# An antibody against an Anaeromyxobacter immunity repressor

The surface covered by this antibody Fv consisted of short helices and connecting loops on an immunity repressor protein from Anaeromyxobacter.

The target: MATKTKTQRDPRREELRRLGERVREHRRGRGMTQEALAEALDLSVAYVSLIERGGRNPPYTTVVAIARALGIPATRIVAED

The starting antibody: VH: EVQLQESGTELVKPGASVKISCKASGYTFTDYGMHWVKQRPEQGLEWIGYIFPFDDEIKYNEKFKVKATLTADQSSSTAYMQLNSLTSEDSAVYFCKRGTHFFTPFDYWGQGTTLTVSS VL: DIELTQSPSSLSASLGGKVTITCKASQDVRNYVGWYQHKPGKGPRLLIHYASNLAPGIPSRFRGSGSGRDYSFSISNLEGGDIATYYCLQRGGKYTFGGGTKLEIK

Modelled complex:
């Protein structure tokens, strides 16, 4: 178990963490499981989980598809609050 | 541009095995799944199965669970399908197809691999 | 596994006409239905997704509709280039193709 102090300050890693948090928040707000989202995206559950935890930078086409599956504009996922 | 290049036409004898490849380019191979589809003129299109190369999650059509083995090699961006114990019923065109998002699908297929099983 | 019963298995129609193809699923597939065109020597081409949405670059003379277990697909203003076999596909759980409909135009 490693402390990620240096990586937590990495601008790209922080950006991915925030993107993942927004995906999780909106998915949960819809009452949708990670499994249901993965099915809609033709992805594995593990891959969806990784996106939500900020461990993967999904291609923009996947971000758009997530937004459509959640019934929101893509800007709700990619934009800063 | 996304491209899926399949291995060439195969002529094989009954009882043999064959391994069909699908080399992907133009996208990140581990960000999408790969499906395999069988096409025969009288039986149409049949879904064989799916592999997600990132974590090797595999799902099979139960009809093909014994017949087909799906694998993926991240280092070469290539998906494979091995067909075992070939019979004339396995003569078909086999397509690889990149996974598509249900709501905004970008649909990419390989060119097809024609397999002929004859004595 | 989910079954799709596609009807009819073949059609013959006139240029400029209209045809309708149906698919019935063995259970509710929540509009996770697509329609494909397949011509010999080419890969299948997606026409309709999510039961009724046109795929990119597909003209509006192609239409899809339906919900639950019952889905329809139509082609209006038939052209010679529409000669093909058409398939429904469900992805409400694993993939299943319908049996296909061969379209001929006279």
């Amino acid at each position: 178990m490693a402390t990620k102090t240096k990586t937590q300050r990495d601008p790209r890693r922080e950006e991915l963490r925030r993107l993942g948090e927004r995906v999780r928040e909106h998915r949960r707000g819809r009452g949708m499981t990670q499994e249901a989202l993965a099915e809609a995206l033709d992805l594995s559950v593990a891959y969806v989980s990784l996106i939500e935890r900020g461990g993967r930078n999904p291609p923009y086409t996947t971000v758009v598809a997530i937004a459509r599956a959640l019934g929101i504009p893509a800007t709700r996922i990619v934009a800063e609050d | 541009e996304v491209q899926l290049q399949e291995s060439g036409t195969e002529l094989v004898k009954p009882g043999a095995s064959v391994k069909i490849s699908c080399k992907a380019s133009g996208y990140t191979f581990t960000d999408y799944g790969m499906h395999w589809v069988k096409q025969r003129p009288e039986q149409g299109l049949e879904w064989i199965g799916y592999i997600f190369p990132f974590d090797d999650e595999i799902k099979y059509n139960e009809k093909f669970k014994v017949k087909a083995t799906l694998t993926a090699d991240q280092s070469s961006s290539t998906a494979y399908m091995q067909l075992n114990s070939l019979t004339s019923e396995d003569s078909a065109v086999y397509f690889c197809k990149r996974g598509t998002h249900f709501f905004t699908p970008f649909d990419y297929w390989g060119q097809g691999t024609t397999l002929t099983v004859s004595s | 596994d989910i079954e799709l019963t596609q009807s009819p298995s073949s059609l013959s129609a006139s240029l400029g006409g209209k045809v309708t193809i149906t698919c019935k699923a063995s259970q509710d597939v929540r509009n996770y239905v697509g329609w494909y065109q397949h011509k010999p020597g080419k890969g299948p081409r997606l026409l309709i997704h999510y039961a009724s949405n046109l795929a990119p670059g597909i003209p509006s003379r192609f239409r899809g509709s339906g919900s639950g277990r019952d889905y329809s697909f139509s082609i209006s203003n038939l052209e010679g280039g529409d000669i093909a076999t058409y398939y429904c596909l469900q992805r409400g759980g694993k993939y299943t193709f319908g049996g296909g409909t061969k379209l001929e135009i006279k």

Every structure here, and every gain, loss or tie, was computed rather than measured. Antibody residues are marked HC (heavy chain) or LC (light chain) and numbered sequentially along each chain; unmarked residues are the target's. Each trial modified the reference, the best design up to then.

## 1. HC 32 and 104

We began with glutamine in place of HC Tyr32 and tryptophan in place of HC Thr104. The tyrosine, in CDR-H1, lay against Pro59 and hydrogen-bonded to Thr61; the threonine, in CDR-H3, grazed the helix from Thr61 to Arg68.

The prediction for the pair was a neutral change, so the reference stood. Glutamine gave up the tyrosine's contacts while tryptophan settled against Thr61, Val64 and Arg68, perhaps offsetting the loss.

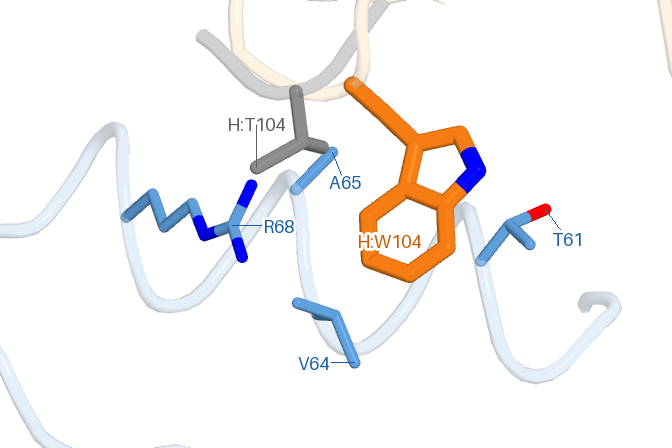
Tryptophan in place of HC Thr104 beside Thr61, Val64, Ala65 and Arg68, with the old side chain gray, the new orange and target residues blue. Dashes in these pictures mark polar contacts in a single prediction; only those that persist from model to model count as bonds in the text.

## 2. HC 52

Next came tyrosine in place of HC Phe52, whose ring rested on Leu43, Ser44 and Tyr47 from CDR-H2.

Predicted binding deteriorated sharply, and we kept the reference. No reliable binding arrangement emerged. The extra hydroxyl may have been hard to accommodate there.

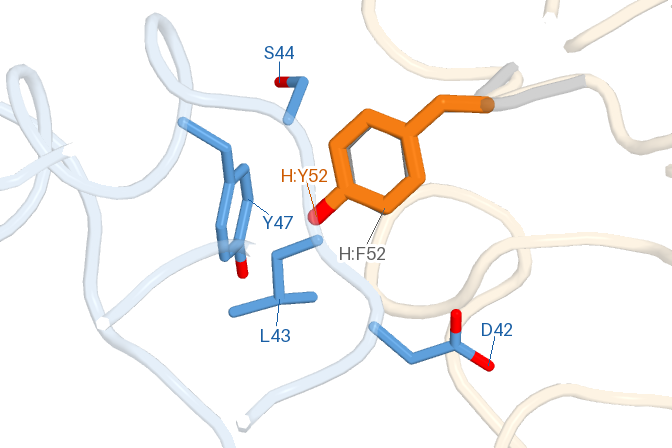
Tyrosine in place of HC Phe52, overlaid on the reference pose near Leu43, Ser44 and Tyr47.

## 3. HC 102

This trial put isoleucine in place of HC Phe102, a CDR-H3 residue hydrogen-bonded to Ala40, backbone to backbone.

On the target, this was a large predicted improvement, and it became the reference. Isoleucine kept the bond and also nestled against Ala40. A compact, branched side chain apparently fitted better than a ring.

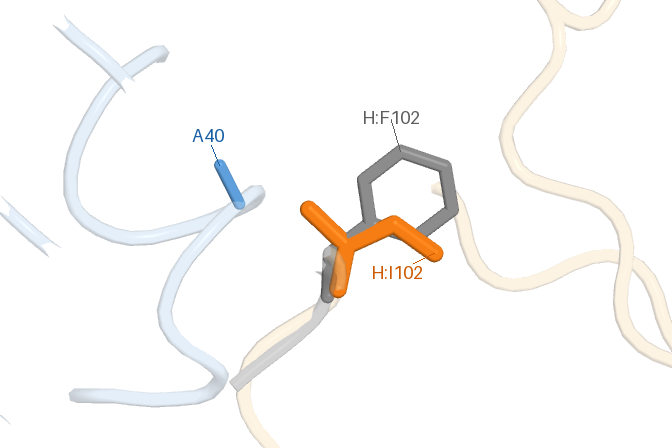
Isoleucine in place of HC Phe102, beside Ala40.

## 4. HC 35

We then had lysine in place of HC His35, which hydrogen-bonded to Asp42 from CDR-H1.

In summary, this was a major predicted setback, and it was dropped. Lysine formed a salt bridge with Asp42, but LC Tyr95 lost its hydrogen bond there, LC Arg30 its salt bridge with Glu39, and HC Thr104 its packing on Arg68. The new charge pair seemingly disturbed more than it supplied.

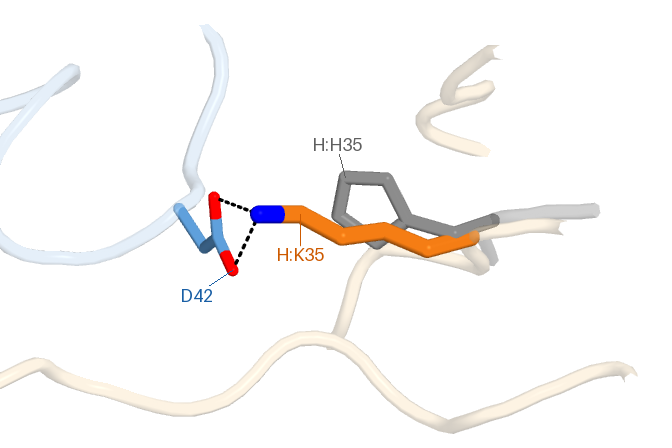
Lysine in place of HC His35, beside Asp42.

## 5. HC 31, 33 and 100

Three replacements arrived together: asparagine in place of HC Asp31, leucine in place of HC Gly33, and glycine in place of HC Thr100. The aspartate, in CDR-H1, formed a salt bridge with Arg56, hydrogen-bonded to Tyr47 and touched Pro59. HC Gly33 brushed Asp42, to which the threonine's backbone hydrogen-bonded.

Modelled binding fell far below the reference, which stayed. The complex could not be placed with confidence. Lost charge, added bulk or a looser loop could each have contributed.

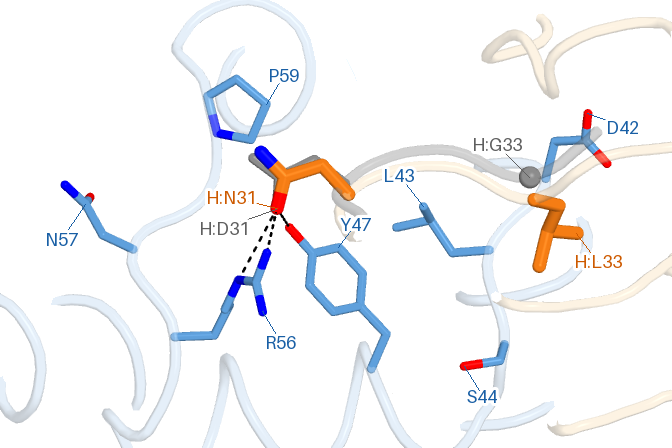
Asparagine in place of HC Asp31 and leucine in place of HC Gly33, near Asp42, Tyr47, Arg56 and Pro59.

## 6. HC 31

Here we had glutamate in place of HC Asp31, the partner of Tyr47, Arg56 and Pro59.

The probable effect was severe impairment, and aspartate stayed. No dependable pose was found. Since glutamate preserved the charge, the site probably also required aspartate's shorter reach.

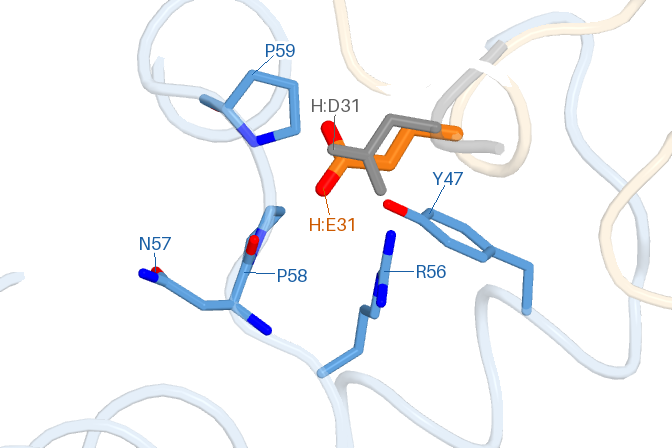
Glutamate in place of HC Asp31, overlaid on the reference pose near Tyr47, Arg56 and Pro59.

## 7. HC 30

Next door came asparagine in place of HC Thr30, which hydrogen-bonded to Arg56.

The computed result was neutral, leaving the reference unchanged. Asparagine only skimmed Tyr47 and Arg56, while LC Tyr95 gained packing against Asp42. The threonine's bond appeared dispensable.

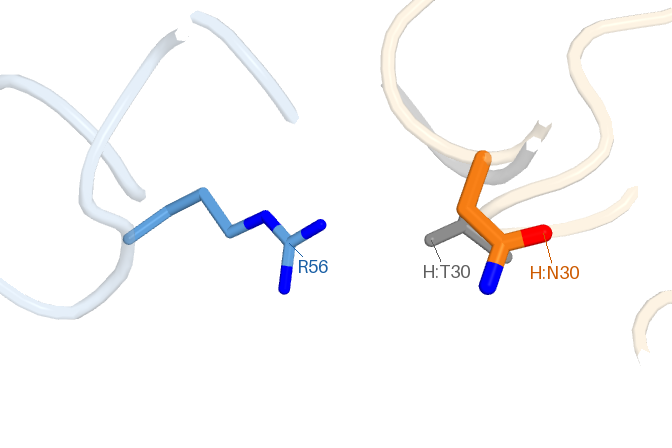
Asparagine in place of HC Thr30, beside Arg56.

## 8. HC 52 and 103

This trial put glutamate in place of both HC Phe52 and HC Phe103. The first ring covered Leu43, Ser44 and Tyr47; the second, in CDR-H3, lay on Arg68 and Ala69.

Predicted binding dropped steeply, and neither replacement was kept. The pose was uncertain. Charged groups presumably substituted poorly for aromatic packing, even with Arg68 nearby, though the two effects could not be separated.

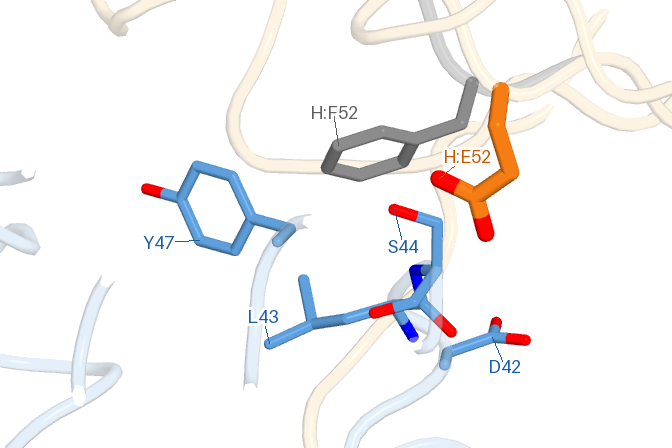
Glutamate in place of HC Phe52, overlaid on the reference pose near Leu43, Ser44 and Tyr47.

## 9. HC 99 and 104, LC 93

We next had serine in place of HC Gly99, isoleucine in place of HC Thr104, and leucine in place of LC Gly93. HC Gly99 hardly reached Asp42, the threonine now leaned on Ala65 and Arg68, and LC Gly93, in CDR-L3, hydrogen-bonded to Glu39 through its backbone.

Together they gave a predicted improvement and became the reference. Serine packed against Asp42 and hydrogen-bonded to its backbone, isoleucine added Val64, and leucine kept the Glu39 bond while adding packing. HC His101 also bonded to the Leu41 backbone. Filling small gaps probably helped, but no single replacement could be credited.

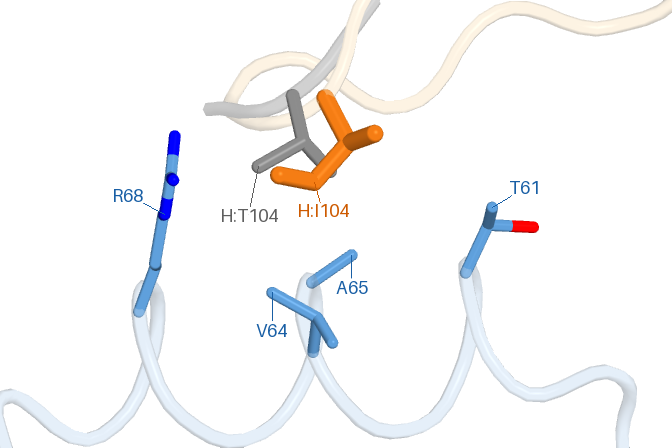
Isoleucine in place of HC Thr104, beside Thr61, Val64, Ala65 and Arg68.

## 10. HC 103

Then came leucine in place of HC Phe103, which rested on Arg68 and Ala69 and now made a backbone hydrogen bond to Arg68.

The forecast was a large setback, so phenylalanine remained. No convincing complex emerged. Hydrophobicity alone seemed insufficient; a flat ring may lie better along arginine.

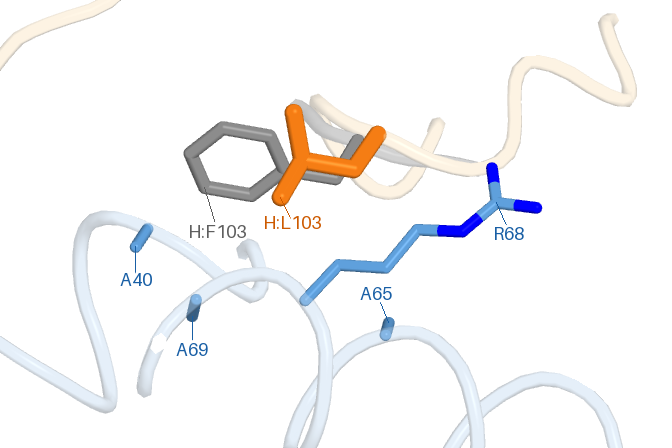
Leucine in place of HC Phe103, near Ala40, Ala65, Arg68 and Ala69.

## 11. HC 52, 57 and 102

This trial combined tyrosine in place of HC Phe52, threonine in place of HC Glu57, and tryptophan in place of HC Ile102. The phenylalanine contacted Leu43, Ser44 and Tyr47, the glutamate touched Ser44, and the isoleucine held Ala40.

Binding was predicted to deteriorate greatly, and the reference stood. Threonine and tryptophan preserved their predecessors' contacts, and HC Ile104 gained Thr61, but tyrosine lost Tyr47. Trial 2 made the tyrosine a likely contributor, without clearing the others.

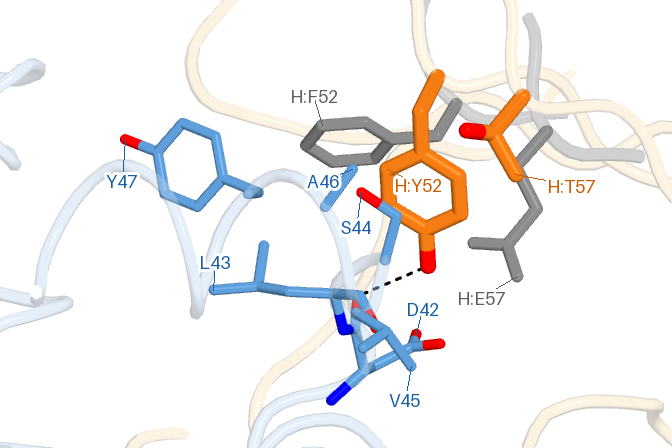
Tyrosine in place of HC Phe52 and threonine in place of HC Glu57, near Leu43, Ser44 and Tyr47.

## 12. HC 100, LC 92 and 93

Here we had glutamine in place of HC Thr100, asparagine in place of LC Gly92, and lysine in place of LC Leu93. The threonine's backbone bonded to Asp42, the glycine grazed Glu39, and the leucine both bonded to and packed against Glu39.

The probable effect was impairment, and the set was discarded. Glutamine and asparagine changed little, and LC Arg91 gained a bond to the Ala40 backbone. But lysine made no lasting contact despite its complementary charge, and LC Tyr32 lost its packing on Glu39. The loosened hold on Glu39 plausibly explained the decline.

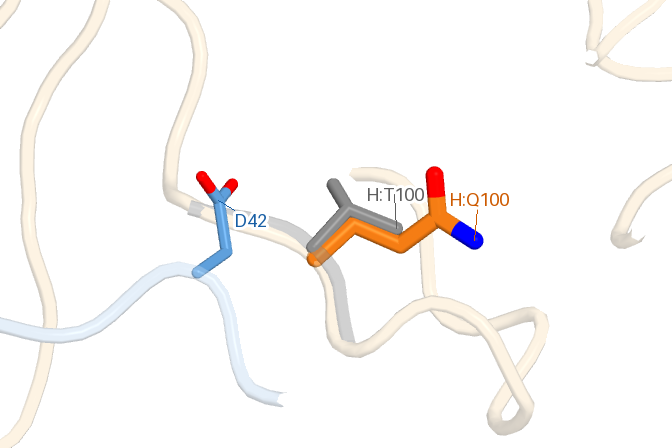
Glutamine in place of HC Thr100, beside Asp42.

## 13. HC 50 and 52, LC 92

Next were asparagine in place of HC Tyr50, leucine in place of HC Phe52, and glutamate in place of LC Gly92. The tyrosine hydrogen-bonded to the Asp42 backbone, the phenylalanine covered Leu43, Ser44 and Tyr47, and the glycine skimmed Glu39.

This amounted to a severe predicted setback, and the reference stayed. No trustworthy pose appeared. Removing two CDR-H2 rings or putting an acid near Glu39 could have been responsible.

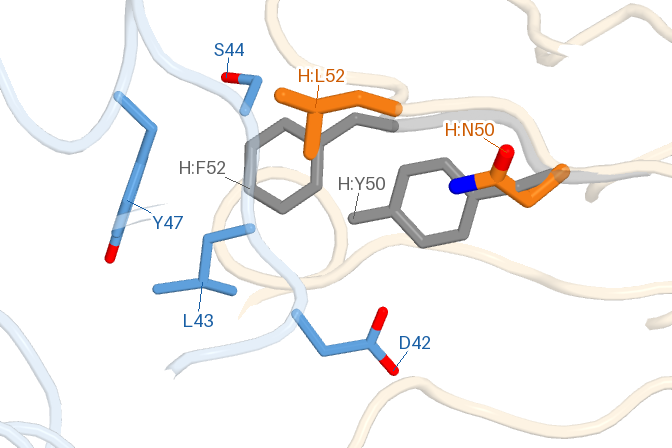
Leucine in place of HC Phe52 and asparagine in place of HC Tyr50, overlaid on the reference pose near Asp42, Leu43, Ser44 and Tyr47.

## 14. HC 52 and 100, LC 32

This trial brought tryptophan in place of HC Phe52, valine in place of HC Thr100, and serine in place of LC Tyr32. The phenylalanine lay on Leu43, Ser44 and Tyr47, the threonine bonded to Asp42, and the CDR-L1 tyrosine covered Glu39 and Ala40.

Modelled binding was far poorer, and none was retained. The antibody moved elsewhere: tryptophan met Arg76, valine's backbone bonded to that of Glu80, and serine brushed Arg17 and Arg18. The combination apparently no longer fitted the original site.

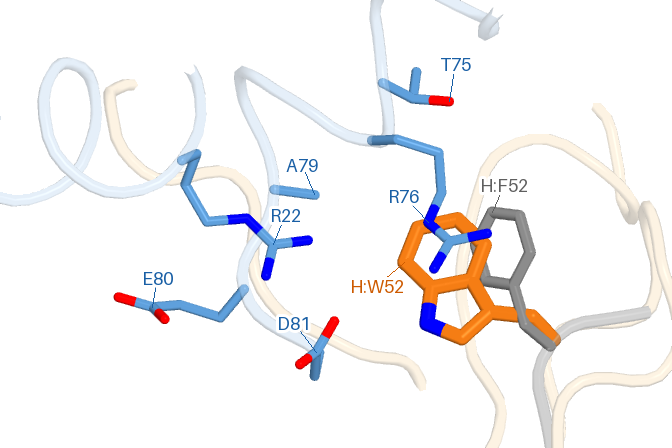
Tryptophan in place of HC Phe52, with the designs superposed near Thr75, Arg76, Ala79 and Glu80.

## 15. HC 100 and 105

We then had aspartate in place of HC Thr100, the backbone partner of Asp42, and glycine in place of HC Pro105, which made no steady contact.

On the target, this was a probable wash, so the reference held. Aspartate kept the bond and glycine stayed clear, though HC Ser99 lost its Asp42 hydrogen bond. Bonding through the backbone may explain why HC 100 tolerated an acid.

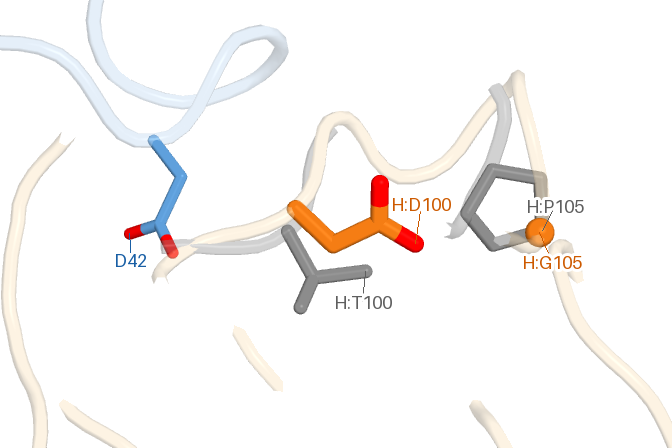
Aspartate in place of HC Thr100 and glycine in place of HC Pro105, near Asp42.

## 16. HC 54 and 103

This trial put leucine in place of HC Phe54 and tyrosine in place of HC Phe103. The former, in CDR-H2, touched Tyr47, Leu50 and Arg56; the latter lay on Arg68 and Ala69, its backbone bonded to Arg68.

The pair gave a predicted improvement and became the reference. Leucine retained only Tyr47, while tyrosine kept the packing without the bond. These contacts did not explain the gain, and neither replacement was tested alone.

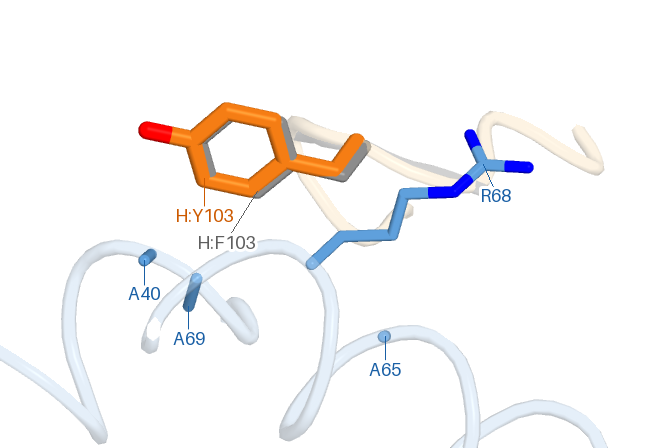
Tyrosine in place of HC Phe103, near Ala40, Ala65, Arg68 and Ala69.

## What the predictions favored

That last reference was the best overall, with a confidently modelled interface and far better predicted binding than the start. It carried HC Leu54, Ser99, Ile102, Tyr103 and Ile104, plus LC Leu93.

The final antibody: VH: EVQLQESGTELVKPGASVKISCKASGYTFTDYGMHWVKQRPEQGLEWIGYIFPLDDEIKYNEKFKVKATLTADQSSSTAYMQLNSLTSEDSAVYFCKRSTHIYIPFDYWGQGTTLTVSS VL: DIELTQSPSSLSASLGGKVTITCKASQDVRNYVGWYQHKPGKGPRLLIHYASNLAPGIPSRFRGSGSGRDYSFSISNLEGGDIATYYCLQRGLKYTFGGGTKLEIK

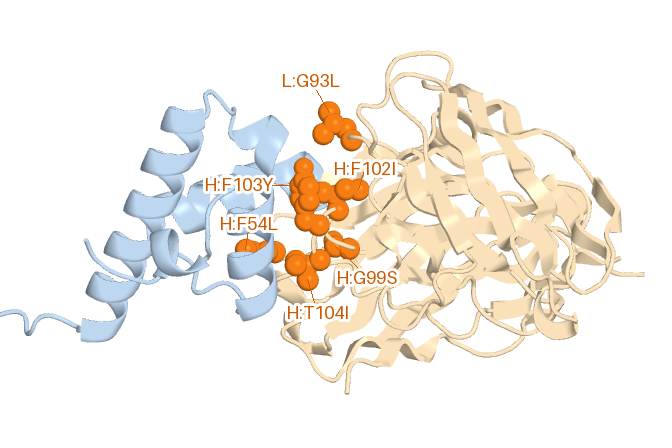
The final complex, with the target pale blue, the antibody pale orange and side chains differing from the start as orange spheres.

Around Asp42, the predictions favored a hydrogen-bond network from HC His35, Tyr50 and Ser99, the HC 100 backbone and LC Tyr95. They favored phenylalanine at HC 52 against Leu43, Ser44 and Tyr47, and a short acid at HC 31 facing Arg56. Along the helix from Thr61 to Ala69, the preferred design paired HC His101 with an aromatic ring at HC 103 and isoleucine at HC 104. Ala40 suited compact, hydrophobic HC Ile102, the only gain traced to a single replacement, while LC Tyr32 and Leu93 packed against Glu39.

The predictions argued against replacing HC Phe52, lengthening HC Asp31, removing the ring at HC 103, or adding lysine simply because a target acid lay nearby.